Side-chain substitutions in an antibody against a DUF1806 protein

The starting design is an antibody Fv whose heavy chain lies mainly across the strands of a DUF1806 domain-containing protein from Bacillaceae, while its light chain meets a helix.

Target: MKPIIPNEIQEYLDQHANKDVYIHLETTTGAYNAHQNENSMTVVAFIRNAKFRYSLAKITGFGPFRVGLKMEEGWTYAEGLTDTTVDEQNRLILAGHHPDGKLAIALQISTVPFPS

Starting design: VH: QVQLPESGPRLVKPSETLSLTCSVSGESISRDFYEYTWIRQHPGKGLEWIGNIFDEGLIDYSPSLKTRLTISIDTSKNQFYLRLNSATAADTAVYYCARSDPAKVNGKRIYLYMAVWGQGTTVTVSS VL: DIVMTQSPLSLPVTPGEPASISCRSSQSLKTTLGNNLLDWYLQKPGQSPQLLIYLASNRASGVPDRFSGSGSGTYFTLKISRVEAEDVGVYYCMQSLQTPRTFGQGTKVEIK

Folding the sequences together gives this model.
Amino acid sequence: MKPIIPNEIQEYLDQHANKDVYIHLETTTGAYNAHQNENSMTVVAFIRNAKFRYSLAKITGFGPFRVGLKMEEGWTYAEGLTDTTVDEQNRLILAGHHPDGKLAIALQISTVPFPS
Amino acid sequence: QVQLPESGPRLVKPSETLSLTCSVSGESISRDFYEYTWIRQHPGKGLEWIGNIFDEGLIDYSPSLKTRLTISIDTSKNQFYLRLNSATAADTAVYYCARSDPAKVNGKRIYLYMAVWGQGTTVTVSS
Amino acid sequence: DIVMTQSPLSLPVTPGEPASISCRSSQSLKTTLGNNLLDWYLQKPGQSPQLLIYLASNRASGVPDRFSGSGSGTYFTLKISRVEAEDVGVYYCMQSLQTPRTFGQGTKVEIK
């Protein structure tokens, strides 16, 4: 993965506006409220292979970055993003990490369904 | 037809908050994919980008001002705002607001350029 | 920050003659799709800035065809084919590739 250059991400996002895309979004908030017990969940939310159609997208920030996708009703935001790659299937992968190097957030955008 | 009058106090005391309003007339703020920008120009100097707002969740700030800077939008009043806390004499400038319009490149919508500018308002930070 | 350097800083002109202004960036402004994120503005005396050229070479609406932009990567040029008296003012280039967006120092165009 490489550091995000926002206008490169913006160009990718604009190319896929008003088209069906498939989203993978994973967030990790740490031990939210398990009262410090050993069974604390580290991943708060998954979106896996959900079909989205956004009319508008925007990346903002100076590092870390936020990506917003405008849905027909409402917005999807992913924040804390620092690194990116485009895989061999031309899927956009955006990621951010906690200070300890563990994954904090991942947003993936694909024009075809993710393999399962 | 679209006009962007800036308004706010012309004199601000050091350590106080510099607050400006840009009113959008002729069109609605939320009609299209527009971006709204604050630019300033220090006396006898060139242009400095301050920040821009695309949506209340999608704001860019100048890194040098970020800790003191808030940009916000009120679509019901058709206005967007600049707040710069802890003002100093270095913040003395003419402040402009601008609207960036989208341009399609290669049949796609990817570039926002500052097509419409307000007339500017002079703010002096002095005791 | 991307540093934008204009040359010349002062440009005396004779009406009817061509004029040229250059702008250099400290790094390439060209994106993966081949777009150069460089705009040109004119600030006439006592006025707010107005857009002349966007994406290095696209003339903004209402801008006369005597204005043209060219260049790619780190070097860009604004040309006026035949200068008119109304073209006096300060010309700025600006990059929007990365935050903060940055302007050149300006080129003051004035009648000899």

All structures and binding outcomes here are computed, not measured. Numbering is sequential along each chain, and antibody residues are labelled heavy or light.

Heavy F54, D55 and L58 of CDR-H2 rest on the strands, and heavy E35 forms a salt bridge with target K58. Light T31 and N35 hydrogen-bond to target E11 on the helix. Each variant is made from the best design so far, the parent.

With heavy F33S, heavy I110R and light T32N in place, the antibody is predicted to bind about as before. Light N32 gains a hydrogen bond to target E8, while the heavy substitutions give up packing on target S55, L56 and D14. Gain and loss may cancel, and the parent stays.

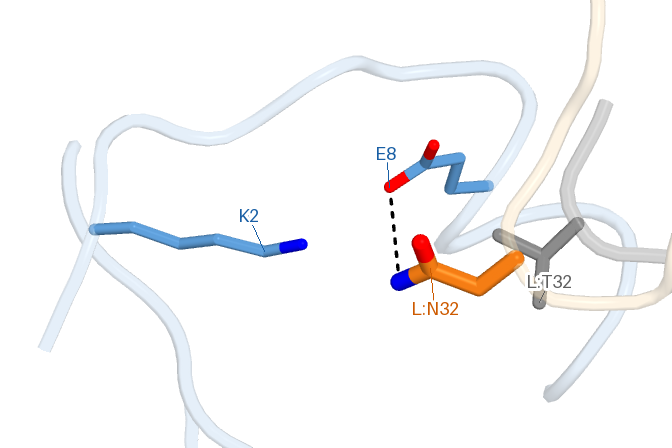
Light T32N beside target K2 and E8, with the old side chain gray, the new one orange and target residues blue. Only one of the repeated predictions is pictured each time, with dashes for its possible hydrogen bonds; a bond that most other predictions lack is treated as absent in the text.

Predicted affinity after heavy L58D, D60N and I110Y is greatly reduced. In the parent, heavy L58 nestles among target K58, T60, R66, G68, W75 and Y77. Burying a carboxylate there is probably costly, but the variant cannot be placed reliably, and no substitution is isolated.

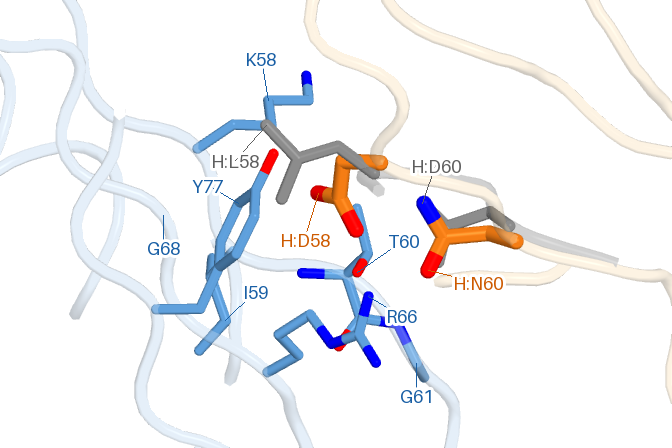
Heavy L58D and D60N laid onto the parent's pose, with target K58, T60, G61, R66 and Y77.

In the modelled complex, heavy G57A binds about as favorably as the parent. The backbone hydrogen bond to target R66 persists, and the added methyl group reaches target Y77, apparently to little benefit. Glycine stays.

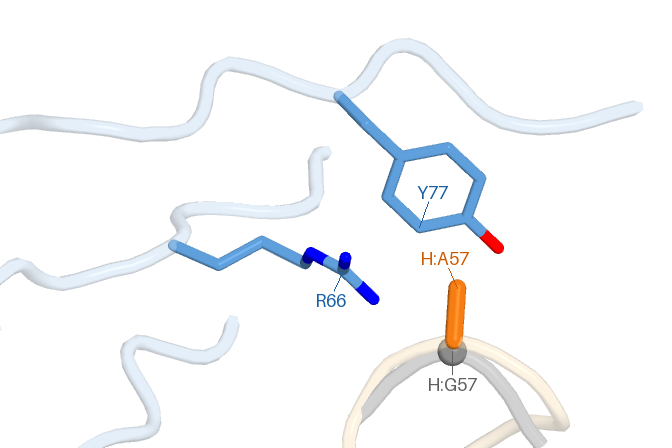
Heavy G57A with target R66 and Y77.

Heavy F54M with light L97Q appears to leave predicted binding unchanged. The flexible methionine keeps contact with target L56 and K58 and adds W75, while the glutamine trades packing on target N7 for another hydrogen bond to it. Neither is kept.

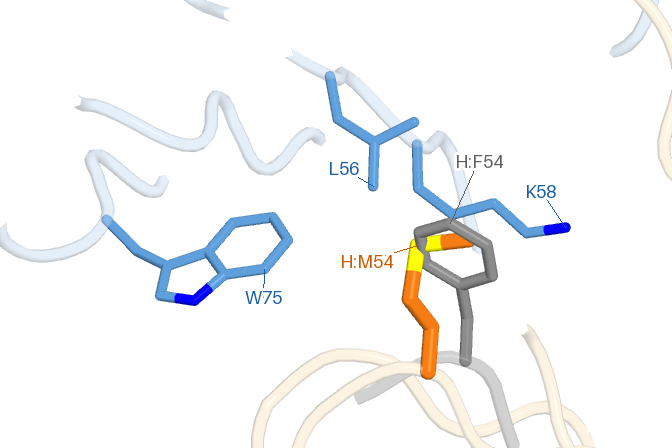
Heavy F54M with target L56, K58 and W75.

Given heavy L58D and light L97P, the antibody is expected to bind far more loosely. No dependable pose emerges. Proline may distort the loop whose backbone bonds to target N7, but the recurrence of heavy L58D casts suspicion on replacing that hydrophobic side chain with a charge.

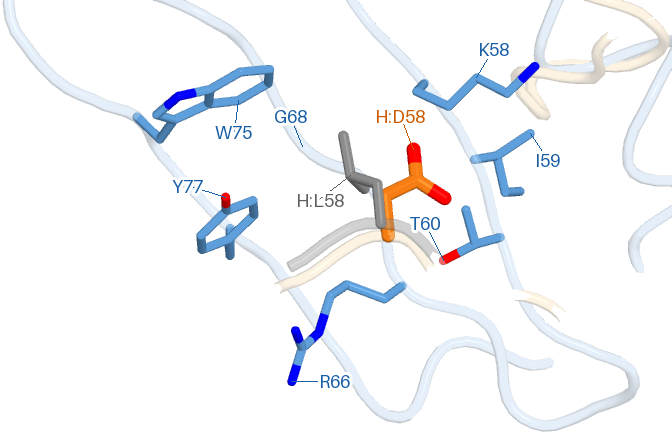
Heavy L58D laid onto the parent's pose, with target K58, T60, R66, W75 and Y77.

Computed affinity after heavy K104Y is improved, and this variant becomes the parent. Neither side chain at this CDR-H3 position touches the target consistently, and some packing on target S55 and Q15 is lost elsewhere. The contacts do not explain the gain.

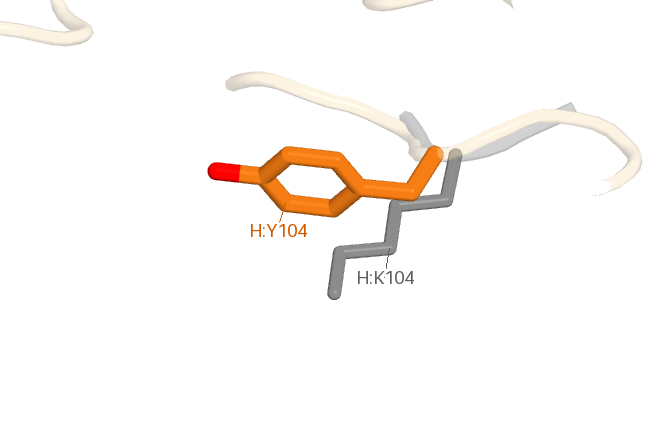
Heavy K104Y, with no target residue near enough to draw.

The variant with heavy E35D, D55N and V105N is modelled to bind about as well as the parent, which stays. The shorter heavy D35 still pairs with target K58. Heavy N55 loses hydrogen bonds to target W75 and Y77, and heavy N105 makes no lasting contact. New packing elsewhere, including heavy D32 on target W75, may compensate.

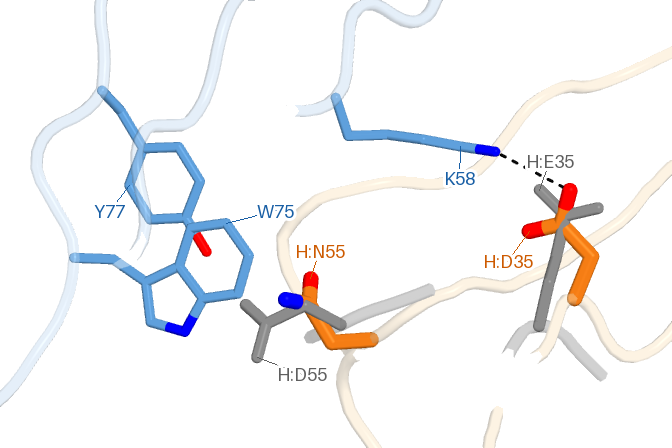
Heavy D55N and E35D with target K58, W75 and Y77.

Combining heavy D32E, heavy D55W and light T99A appears to impair predicted binding. Heavy E32 gains a salt bridge to target K70, and light A99 still meets target F62. The tryptophan spreads across the strands, but heavy L58 loses contact with target W75, suggesting that the bulky ring crowds a useful neighbor.

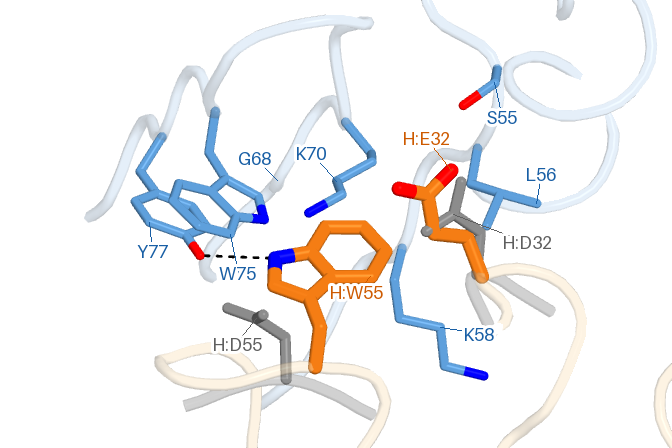
Heavy D55W and D32E with target L56, G68, K70, W75 and Y77.

Once heavy F54Y, heavy G57Y and light N35H are introduced, the antibody is predicted to bind more tightly, and all are carried forward. Heavy Y57 lies against target Y77 while keeping the backbone bond to target R66. Heavy Y54 shifts from target L56 and W75 toward T60, and light H35 loses the hydrogen bond to target E11. The new aromatic packing may outweigh that loss, though credit cannot be assigned separately.

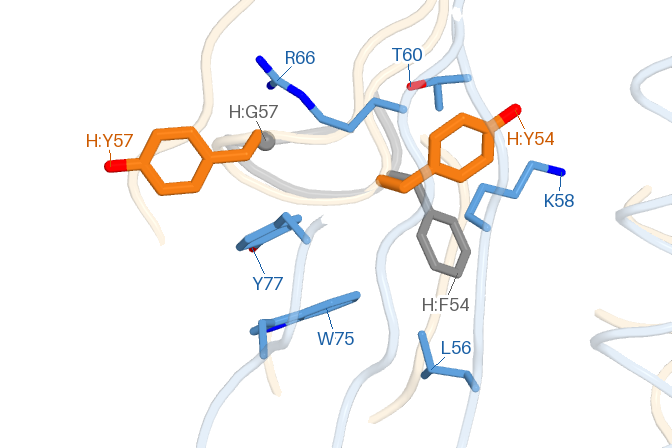
Heavy F54Y and G57Y with target K58, T60, R66 and Y77.

Expected affinity after heavy Y54L and D55N is improved, giving a new parent. Leucine contacts target L56 and K58, asparagine keeps the hydrogen bond to target Y77, and heavy E35 regains its salt bridge, although heavy F33 loses its packing. Since heavy D55N earlier belonged to a neutral combination, the benefit may depend on the smaller leucine or the changed surroundings.

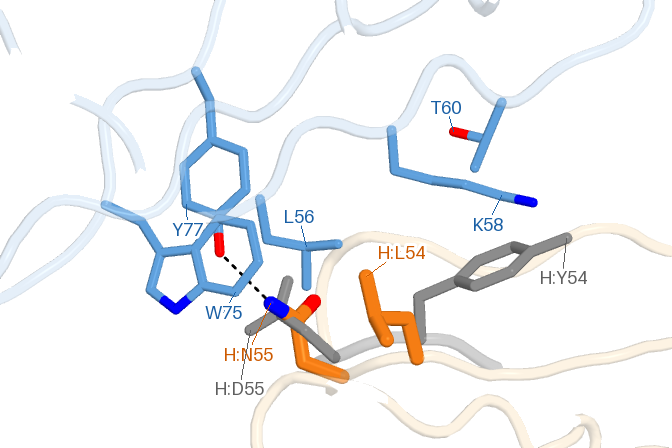
Heavy Y54L and D55N with target L56, K58, T60, W75 and Y77.

In the computed complex, the variant with heavy N55D and Y57A binds less favorably than the parent. The hydrogen bonds to target R66 and Y77 survive, and aspartate adds contact with target W75. Alanine still touches target Y77 but offers less surface than tyrosine. That, or the restored charge, may account for the decline.

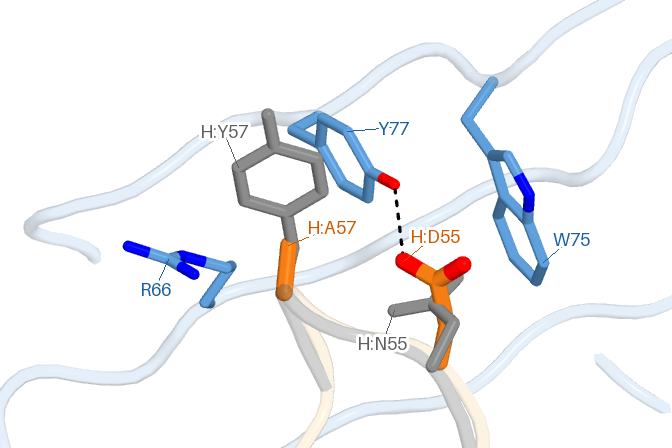
Heavy Y57A and N55D with target R66, W75 and Y77.

Heavy R109M appears to weaken modelled binding. Both side chains rest on target L56, so the contacts leave the result unexplained. Arginine's charge or hydrogen-bonding capacity may supply something that methionine cannot.

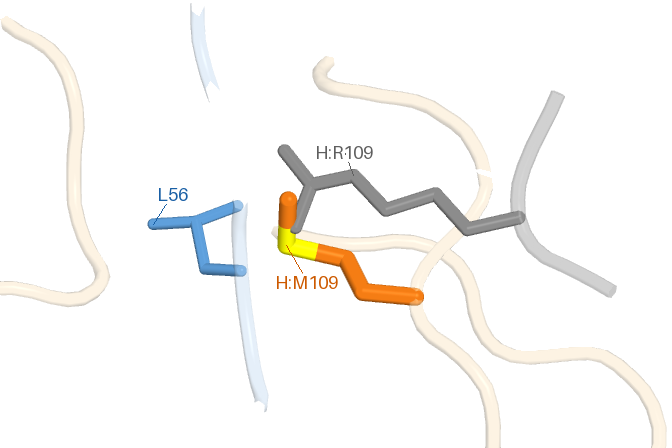
Heavy R109M with target L56.

With heavy Y57L, heavy R109L and light L33I, the antibody is predicted to bind much more loosely. Both new leucines preserve their positions' contacts, but light I33 withdraws from target E11 and only grazes Q15. Heavy D60 also loses its hold on target T60 and G61. Isoleucine's branching may fit the helix poorly, and removing the arginine probably contributes again.

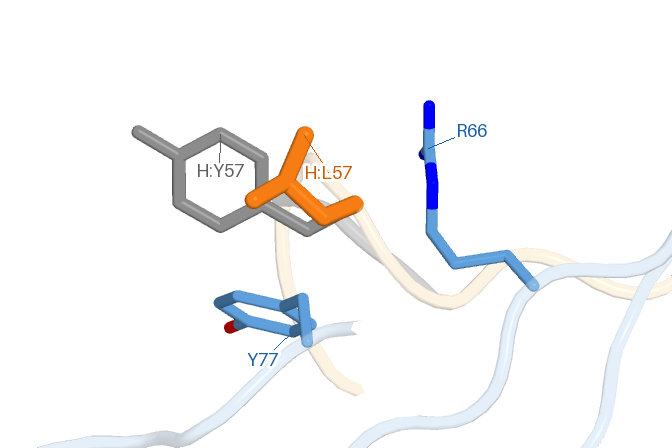
Heavy Y57L with target R66 and Y77.

Predicted affinity after heavy I59A is essentially unchanged, and the parent stays. Either side chain merely brushes target T60, which suggests that this position contributes little directly, despite lying between closely engaged residues.

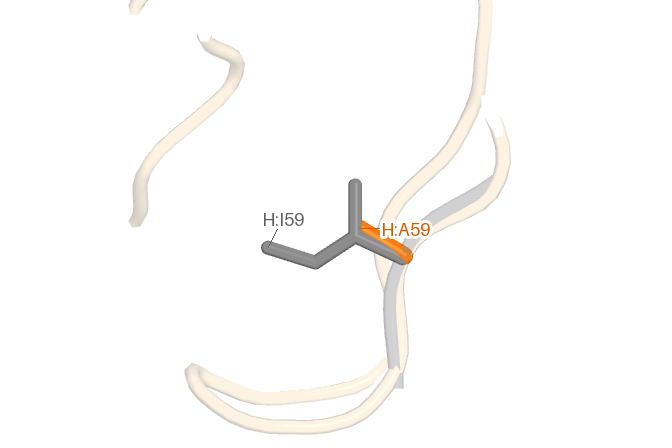
Heavy I59A, with no target residue near enough to draw.

The variant with heavy L58W and L112T is computed to bind far less favorably than the parent. Its pose is uncertain. Heavy L112 only skims target K58 in the parent, whereas heavy L58 is closely surrounded, so an oversized tryptophan is the likelier cause.

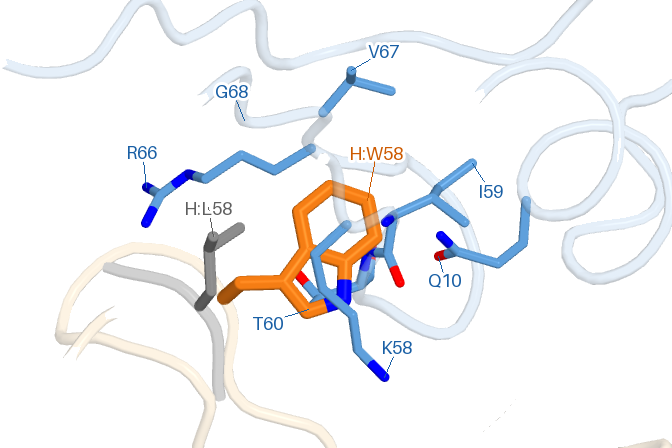
Heavy L58W laid onto the parent's pose, with target K58, T60, R66 and G68.

Together, heavy L54Y, heavy I110L and light R101E appear to impair predicted binding severely. Heavy Y54 exchanges target K58 for W75, heavy L110 remains peripheral, and heavy R109 leaves target L56. Light E101 removes a positive charge near target K58 but forms no stable contact, so relieving an apparent repulsion does not rescue this combination.

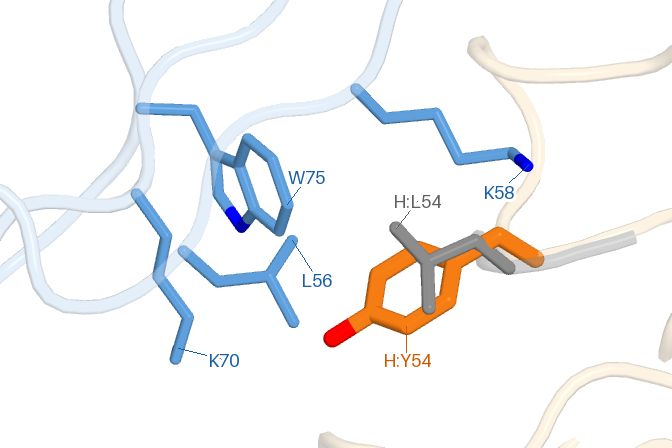
Heavy L54Y with target L56, K58, K70 and W75.

The best design carries heavy F54L, D55N, G57Y and K104Y with light N35H. It is predicted to bind far better than the start, through a confidently modelled interface.

Final design: VH: QVQLPESGPRLVKPSETLSLTCSVSGESISRDFYEYTWIRQHPGKGLEWIGNILNEYLIDYSPSLKTRLTISIDTSKNQFYLRLNSATAADTAVYYCARSDPAYVNGKRIYLYMAVWGQGTTVTVSS VL: DIVMTQSPLSLPVTPGEPASISCRSSQSLKTTLGHNLLDWYLQKPGQSPQLLIYLASNRASGVPDRFSGSGSGTYFTLKISRVEAEDVGVYYCMQSLQTPRTFGQGTKVEIK

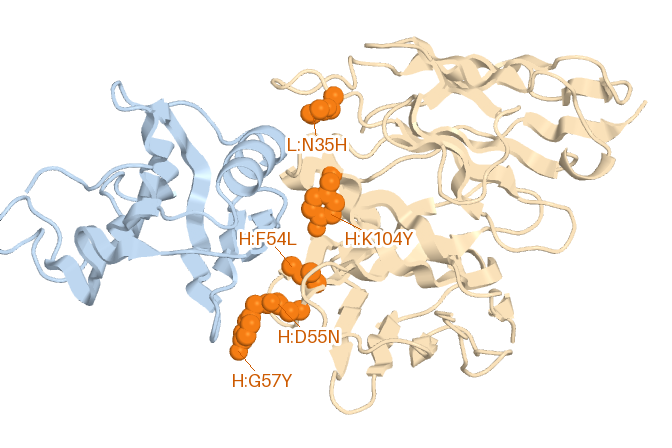
The final complex, with the target pale blue, the antibody pale orange and side chains that differ from the start as orange spheres.

On the target's strands, the predictions favor leucine at heavy 58, supported by leucine at heavy 54, a small hydrogen-bonding residue at heavy 55 and tyrosine at heavy 57 against target Y77, although these supporting choices arise in combinations. The best model also keeps an acid at heavy 35 opposite target K58, heavy D60 against target T60 and G61, and light T31 and L33 on the helix at target E11. In CDR-H3, heavy Y104 and R109 are preferred for reasons the contacts do not reveal.

The predictions disfavor variants that put aspartate or tryptophan at heavy 58, tryptophan at heavy 55 or a nonpolar residue at heavy 109. Across this surface, they appear to reward a close fit more than added bulk or extra contacts.